User: The target is translation initiation factor IF-3 from Rhodobacterales: MARAGCNNQRTHTIARRPHNAPPQRETGPRINDRIRGTEIRLIGADGENVGVVTPARAMQMAEEAGLDLVEISPTAVPPVCKIMDFGKFKYETQKREAEARKKQKIIEIKEIKFRPGTDTHDYDVKMRSVVKFLEEGDKVKVTLRFRGREMAHQDLGLELLKRVEADVAELGKIESFPRLEGRQMVMMIGPK
The starting design is a 63-residue minibinder: SEEEERRRNREMINTVSFWAKYMFKEGKITQKQLNDFLREVSGAKTVEEAARIYLRFLKRASQ

Computed backbone of the complex, before any changes:
Amino acid sequence: MARAGCNNQRTHTIARRPHNAPPQRETGPRINDRIRGTEIRLIGADGENVGVVTPARAMQMAEEAGLDLVEISPTAVPPVCKIMDFGKFKYETQKREAEARKKQKIIEIKEIKFRPGTDTHDYDVKMRSVVKFLEEGDKVKVTLRFRGREMAHQDLGLELLKRVEADVAELGKIESFPRLEGRQMVMMIGPK
Amino acid sequence: SEEEERRRNREMINTVSFWAKYMFKEGKITQKQLNDFLREVSGAKTVEEAARIYLRFLKRASQ
Repeated sequence: MARAGCNNQRTHTIARRPHNAPPQRETGPRINDRIRGTEIRLIGADGENVGVVTPARAMQMAEEAGLDLVEISPTAVPPVCKIMDFGKFKYETQKREAEARKKQKIIEIKEIKFRPGTDTHDYDVKMRSVVKFLEEGDKVKVTLRFRGREMAHQDLGLELLKRVEADVAELGKIESFPRLEGRQMVMMIGPK
Repeated sequence: SEEEERRRNREMINTVSFWAKYMFKEGKITQKQLNDFLREVSGAKTVEEAARIYLRFLKRASQ
């Protein structure tokens, strides 16, 4: 689903070492002499619609261009084939899919720790980190640890977390509202 | 000042009320729990009291 709008074909010749040349797998589109039938619709290397031809004629045209004949729409009637560099196409497709998978990385949870008495400068520094992590698509666990007599002033902690929520309202959504867990107050913020 | 303290109290009450209403919308608390909390927190006279009511409400709701 994430790749539907960005799945453009691009081709690139891939150099391979002889001992690492894998055998052709049964999956993938039919190419060259594996294309069967009596008629196909041929698209030339430049995107020209050549029309309906036999696979034999299409194969001749691909060989004359030094390229491959690739069945790009086997379910069409007649099947649609295109003259192209299949190795380059496969390489560019694999590269594009690898980059898309890398962008779909697992969302991480980053922890940012405050104190009830966090001053303005320290608050601003930590908030820049909170904003950065949310912009990167990560979740942020905001914790505020109480020590000693600070436990008597949980209202100050809640006010600080309320301020954090207000300051990130445009970038994030609260996934877990402030709650007390032992000696710390915890809030979870996710990216919008 | 007393005016600033009243403002802080109103803001805290509004904030925790909004959070509780959102929890109800998400199905994490019942209508009765929400109504009881909203009634109790609306009577808070200080930020400390409003915060205490909220944190106690969350503890009860998690049981």
Where does it sit on the target?

Expert: Binder helices 1 and 3 cover a site with two parts. One is a helical stretch of the target, where L158 lies among the charged D155, E159, K162 and E165. The other is a loop carrying the nonpolar F177 and P178, with neighboring strand residues R179 and M185. All structures and binding outcomes here are computed predictions, not laboratory measurements. Each step is compared with the template, meaning the best design so far.

User: What does W19Q do to the starting design?

Expert: It ranks far lower. From helix 1, the binder's W19 rests against target L158, K162, F177 and P178 and hydrogen-bonds to E165. With glutamine, the binder cannot be placed reliably. Glutamine can form hydrogen bonds too, so the missing piece is probably the broad aromatic ring.

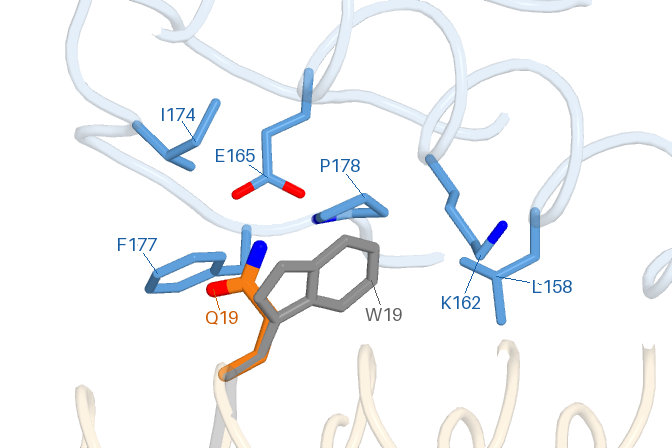
W19Q overlaid on the template's pose, with the old side chain gray, the new one orange, and target L158, K162, E165, I174, F177 and P178 blue. These views use one predicted model apiece and draw its polar contacts as dashes; some don't hold up in repeat predictions, and the text doesn't count them.

User: And R8E, on the same helix?

Expert: This also ranks far lower. The binder's R8 forms a salt bridge with target E159, and reversing its charge leaves no dependable predicted complex. A glutamate facing this acidic part of the target is likely repelled.

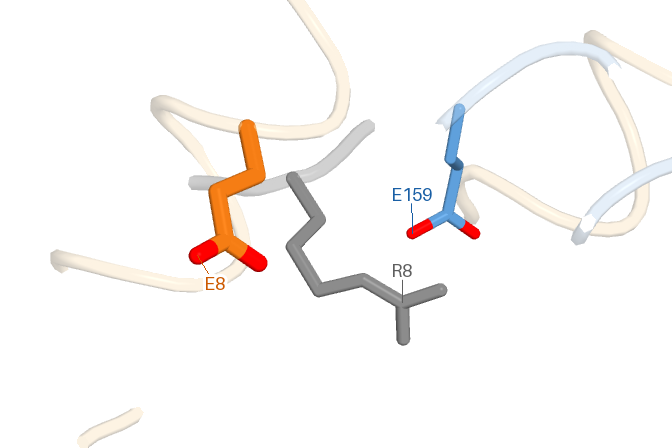
R8E beside target E159.

User: How does Y54H fare, on helix 3?

Expert: It ranks far below the template. The tyrosine lies against target L158 and hydrogen-bonds to the backbone of P178. With histidine, the binder's placement becomes uncertain. The smaller, more polar ring may be unable to cover the leucine and reach that backbone.

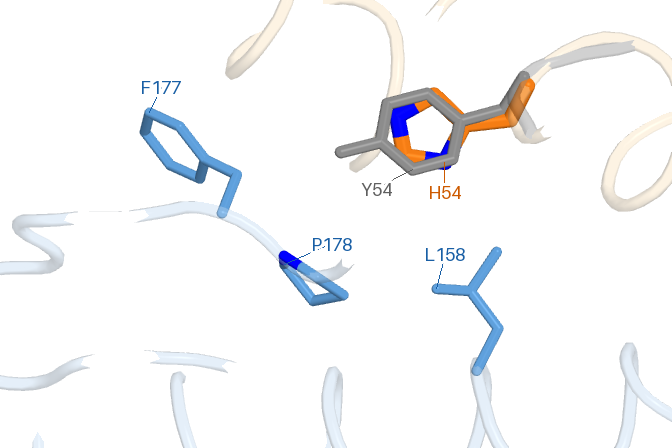
Y54H overlaid on the template's pose, with target L158, F177 and P178.

User: What about Y54L?

Expert: Far lower again, with no trustworthy arrangement of the two chains. Leucine is hydrophobic enough to suit target L158, but its side chain cannot hydrogen-bond to P178. Together, the two mutations suggest that this position uses both the ring and the hydroxyl of tyrosine.

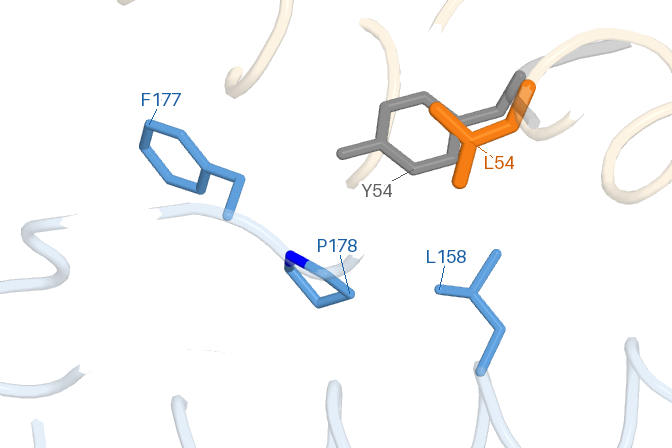
Y54L overlaid on the template's pose, with target L158, F177 and P178.

User: What happens with E11Q?

Expert: The ranking is about the same, so the template stays. On helix 1, the binder's E11 makes a salt bridge with target K162, which glutamine only grazes. That charge pair appears to contribute little.

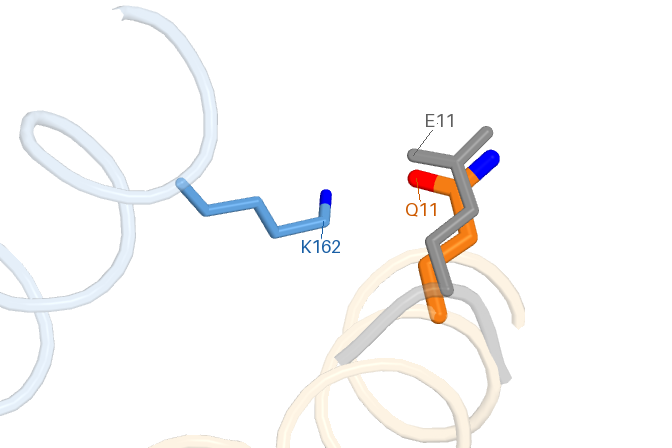
E11Q beside target K162.

User: And V47A?

Expert: It ranks far higher and becomes the template. Valine on helix 3 sits against target E159, while alanine just brushes D155. Elsewhere, binder R8 gains a salt bridge with target D155 and binder M12 settles against the same residue, though W19 loses contact with target L158. The smaller side chain may let the binder seat itself better around D155.

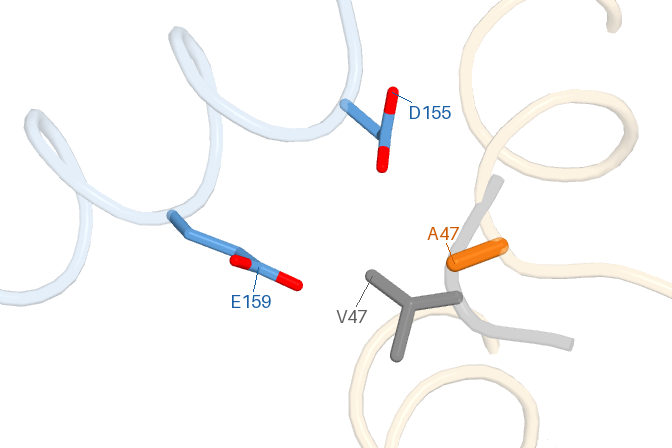
V47A with target D155 and E159.

User: With V47A in place, what does T15Y do?

Expert: The variant ranks far lower. Threonine on helix 1 contacts target K162. Tyrosine keeps that contact, reaches P178 and hydrogen-bonds to E165. But the binder's W19, one turn away, loses its K162 contact and its hydrogen bond to E165, while picking up target I174. The new ring seems to compete with the tryptophan for its partners.

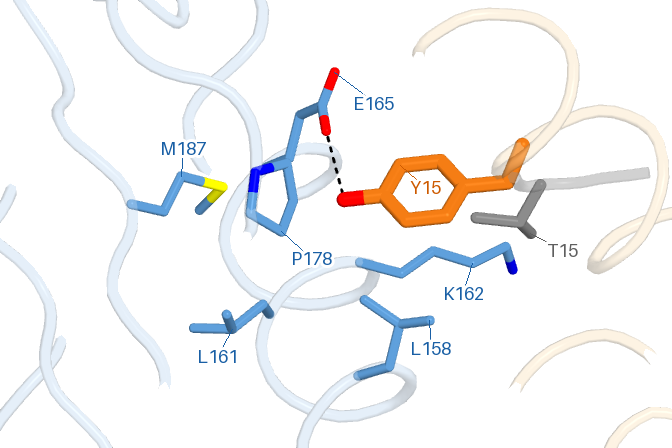
T15Y among target L158, L161, K162, E165, P178 and M187.

User: How about Y22Q?

Expert: That ranks higher, and the template now carries V47A/Y22Q. Both tyrosine and glutamine at this helix 1 position lean on target F177, so the contacts do not explain the gain. An aromatic partner for F177 is apparently unnecessary here.

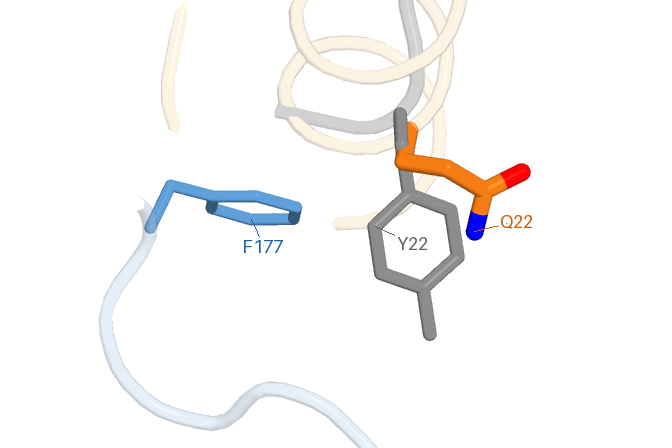
Y22Q beside target F177.

User: What does W19M do to this template?

Expert: It ranks far lower. Here the tryptophan touches target K162, I174, F177 and P178 and hydrogen-bonds to E165. With methionine, the prediction finds no convincing fit. A flexible nonpolar chain probably cannot replace a rigid, flat ring that also donates a hydrogen bond.

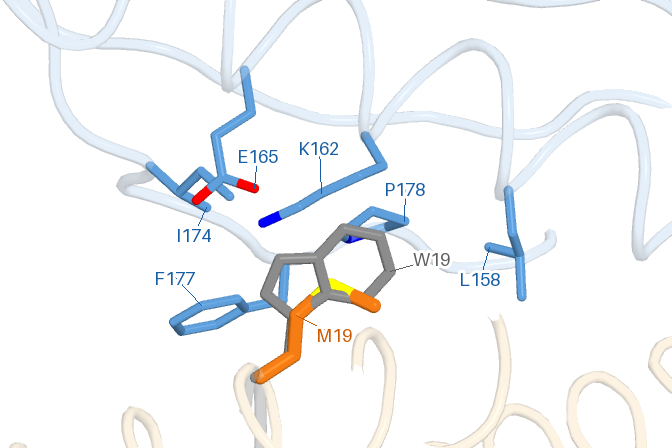
W19M overlaid on the template's pose, with target L158, K162, E165, I174, F177 and P178.

User: And T15Y, now that Y22Q is present?

Expert: It still ranks far lower. Where threonine meets only target K162, tyrosine adds L158, P178 and a hydrogen bond to E165. Binder E11, L55 and L58 also gain contacts with target K162, L180 and F177, respectively. However, binder R8 loses its salt bridge to D155, Q22 leaves F177, and W19 again parts from K162. That last loss occurs in both T15Y steps, suggesting that crowding the tryptophan outweighs the added contacts.

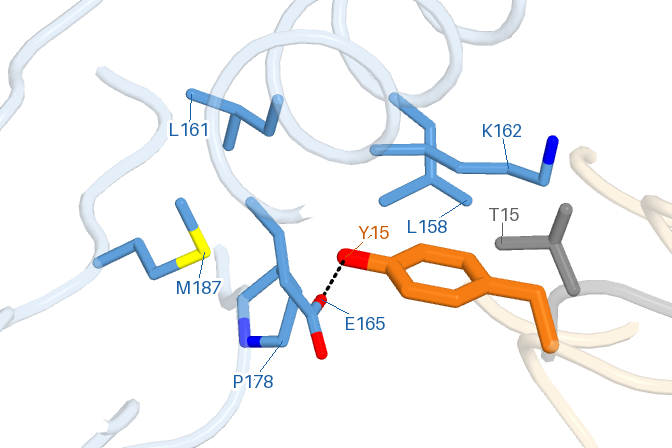
T15Y with target L158, L161, K162, E165, P178 and M187.

User: What comes of F18G?

Expert: It ranks higher, making the template V47A/Y22Q/F18G. The phenylalanine on helix 1 only skims target K162 and E165, and glycine makes no lasting contact. Removing a bulky nonpolar ring beside charged residues may help, but glycine usually destabilizes helices, and the contacts leave the reason unsettled.

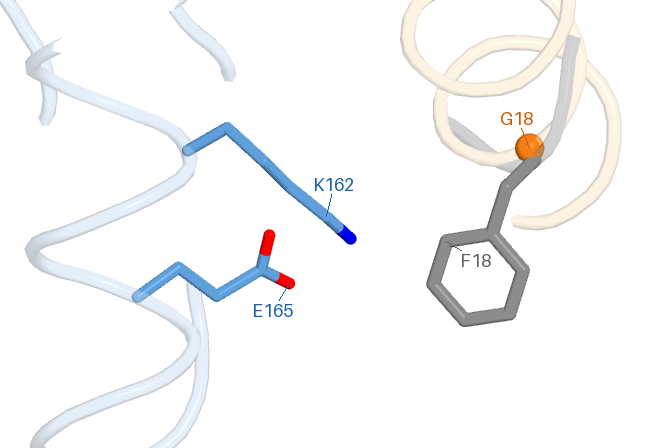
F18G near target K162 and E165.

User: How does W19V compare?

Expert: It ranks far below the template. Tryptophan now spans target L158, K162, I174, F177 and P178 and retains its hydrogen bond to E165, whereas valine leaves the binder's position in doubt. Its short, branched side chain presumably cannot reach across from the target's helix to its loop.

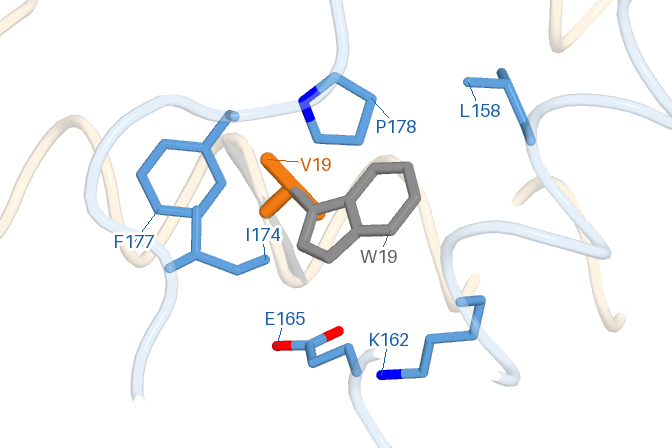
W19V overlaid on the template's pose, with target L158, K162, E165, I174, F177 and P178.

User: What about A51L, on helix 3?

Expert: This step ranks far lower. The alanine's methyl group fits against target D155, and no reliable complex is predicted with leucine. The chains probably approach too closely here to admit a larger side chain.

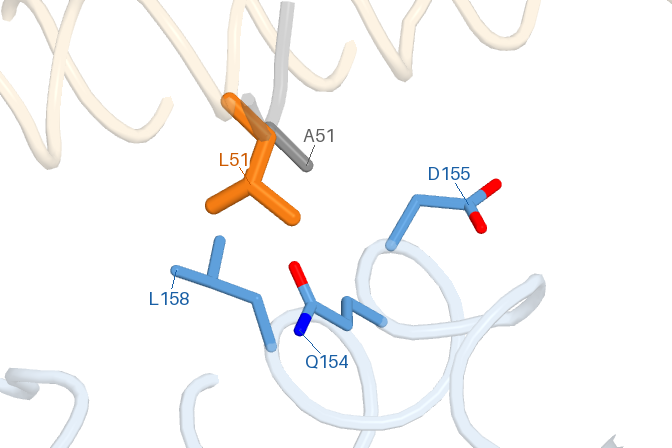
A51L with target Q154, D155 and L158.

User: And A51R?

Expert: Far lower as well. Arginine could in principle turn alanine's contact with target D155 into a salt bridge, yet the binder has no well-defined placement. Since a nonpolar and a positive replacement fare alike, size is the likely problem.

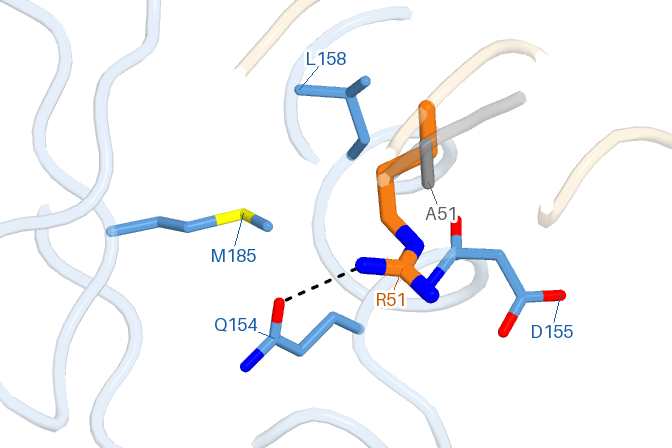
A51R with target Q154, D155, L158 and M185.

User: What does the neighboring R52L do?

Expert: It ranks about level and is not carried forward. Arginine and leucine each make only glancing contact with target Q154. This helix 3 position seems peripheral enough for its charge to matter little.

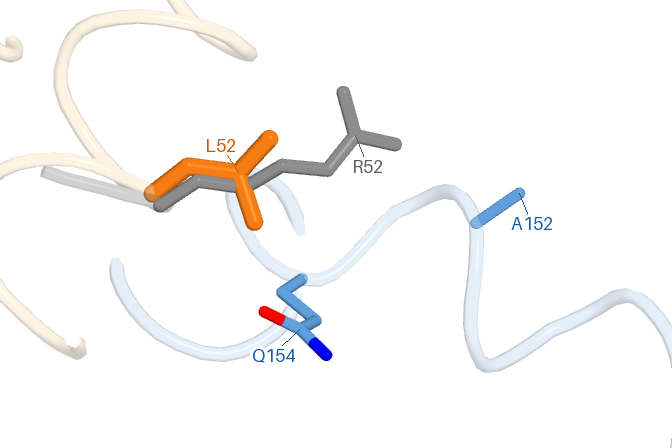
R52L near target A152 and Q154.

User: How does R8K fare?

Expert: The ranking is essentially unchanged, and the template keeps R8. Arginine forms salt bridges with target D155 and E159, while lysine holds no consistent contact, and binder M12 loses touch with E159. Those bridges therefore look dispensable when the positive charge remains. This suggests that R8E suffers from placing a negative charge near the acidic patch, more than from losing a bridge.

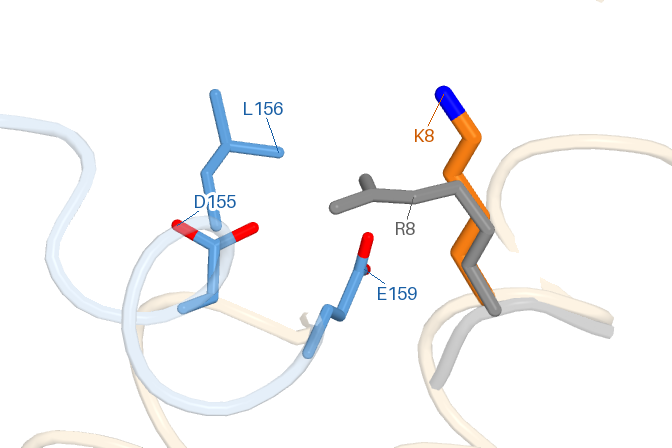
R8K with target D155, L156 and E159.

User: And W19I?

Expert: It ranks far lower. Tryptophan's contacts with target L158, K162, I174, F177 and P178, and its hydrogen bond to E165, give way to an uncertain complex. As with methionine and valine, being hydrophobic appears insufficient without the shape and hydrogen-bond donor of the indole ring.

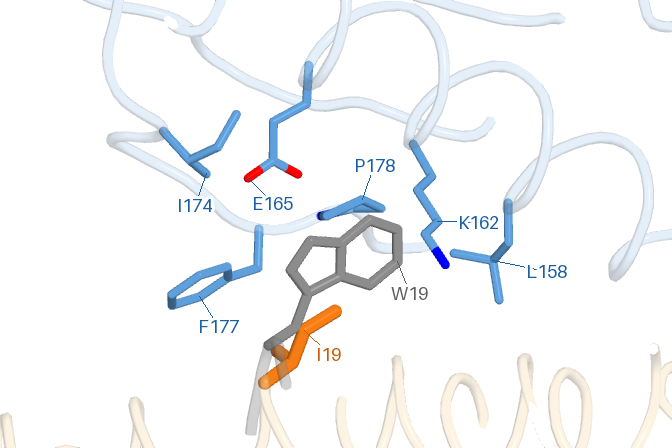
W19I overlaid on the template's pose, with target L158, K162, E165, I174, F177 and P178.

User: What happens with K28I?

Expert: It ranks roughly even with the template, which stays as it is. In the loop after helix 1, the binder's lysine hydrogen-bonds to the backbone of target E175. Isoleucine rests against target F177 instead, perhaps trading a polar contact for a nonpolar one of similar worth.

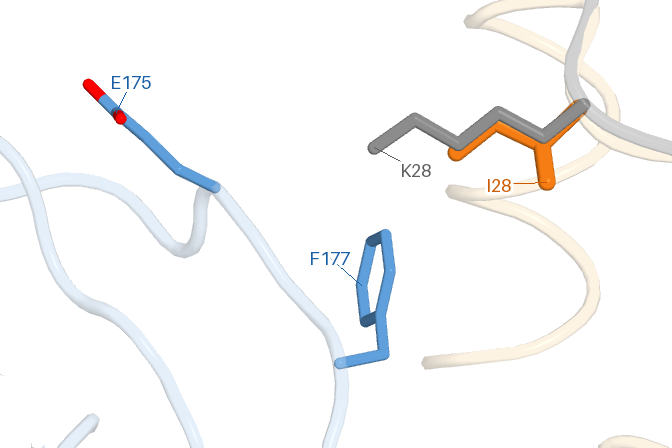
K28I with target E175 and F177.

User: Which design is best overall?

Expert: The one carrying F18G/Y22Q/V47A, which ranks far higher than the start and has a confidently predicted interface. Its sequence is: SEEEERRRNREMINTVSGWAKQMFKEGKITQKQLNDFLREVSGAKTAEEAARIYLRFLKRASQ

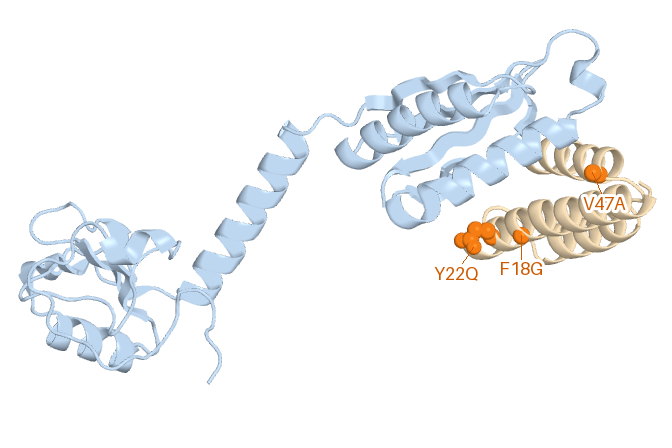
The whole final complex, with the target pale blue, the binder pale orange, and F18G, Y22Q and V47A as orange spheres.

User: So what does this target want from a binder?

Expert: The predictions favor two aromatic anchors that combine packing with a hydrogen bond. Binder W19 spans the target's helix and its F177/P178 loop while bonding to E165, and binder Y54 covers target L158 while bonding to the P178 backbone. Every replacement tried at either position ranks far lower. Binder M12, M23, L55 and L58 add surrounding contacts, though no mutation tests them.

Near target D155, the predictions favor small side chains, with alanine at binder positions 47 and 51. Position 8, facing the acidic D155 and E159, accepts arginine or lysine. Around the tryptophan, threonine at 15, glycine at 18 and glutamine at 22 each rank above the aromatic alternative, while binder positions 11, 28 and 52 tolerate the mutations tried.

For predicted binding, avoid replacing either anchor, putting a negative charge at 8, or adding bulk at 15 or 51, even when a larger side chain offers extra contacts.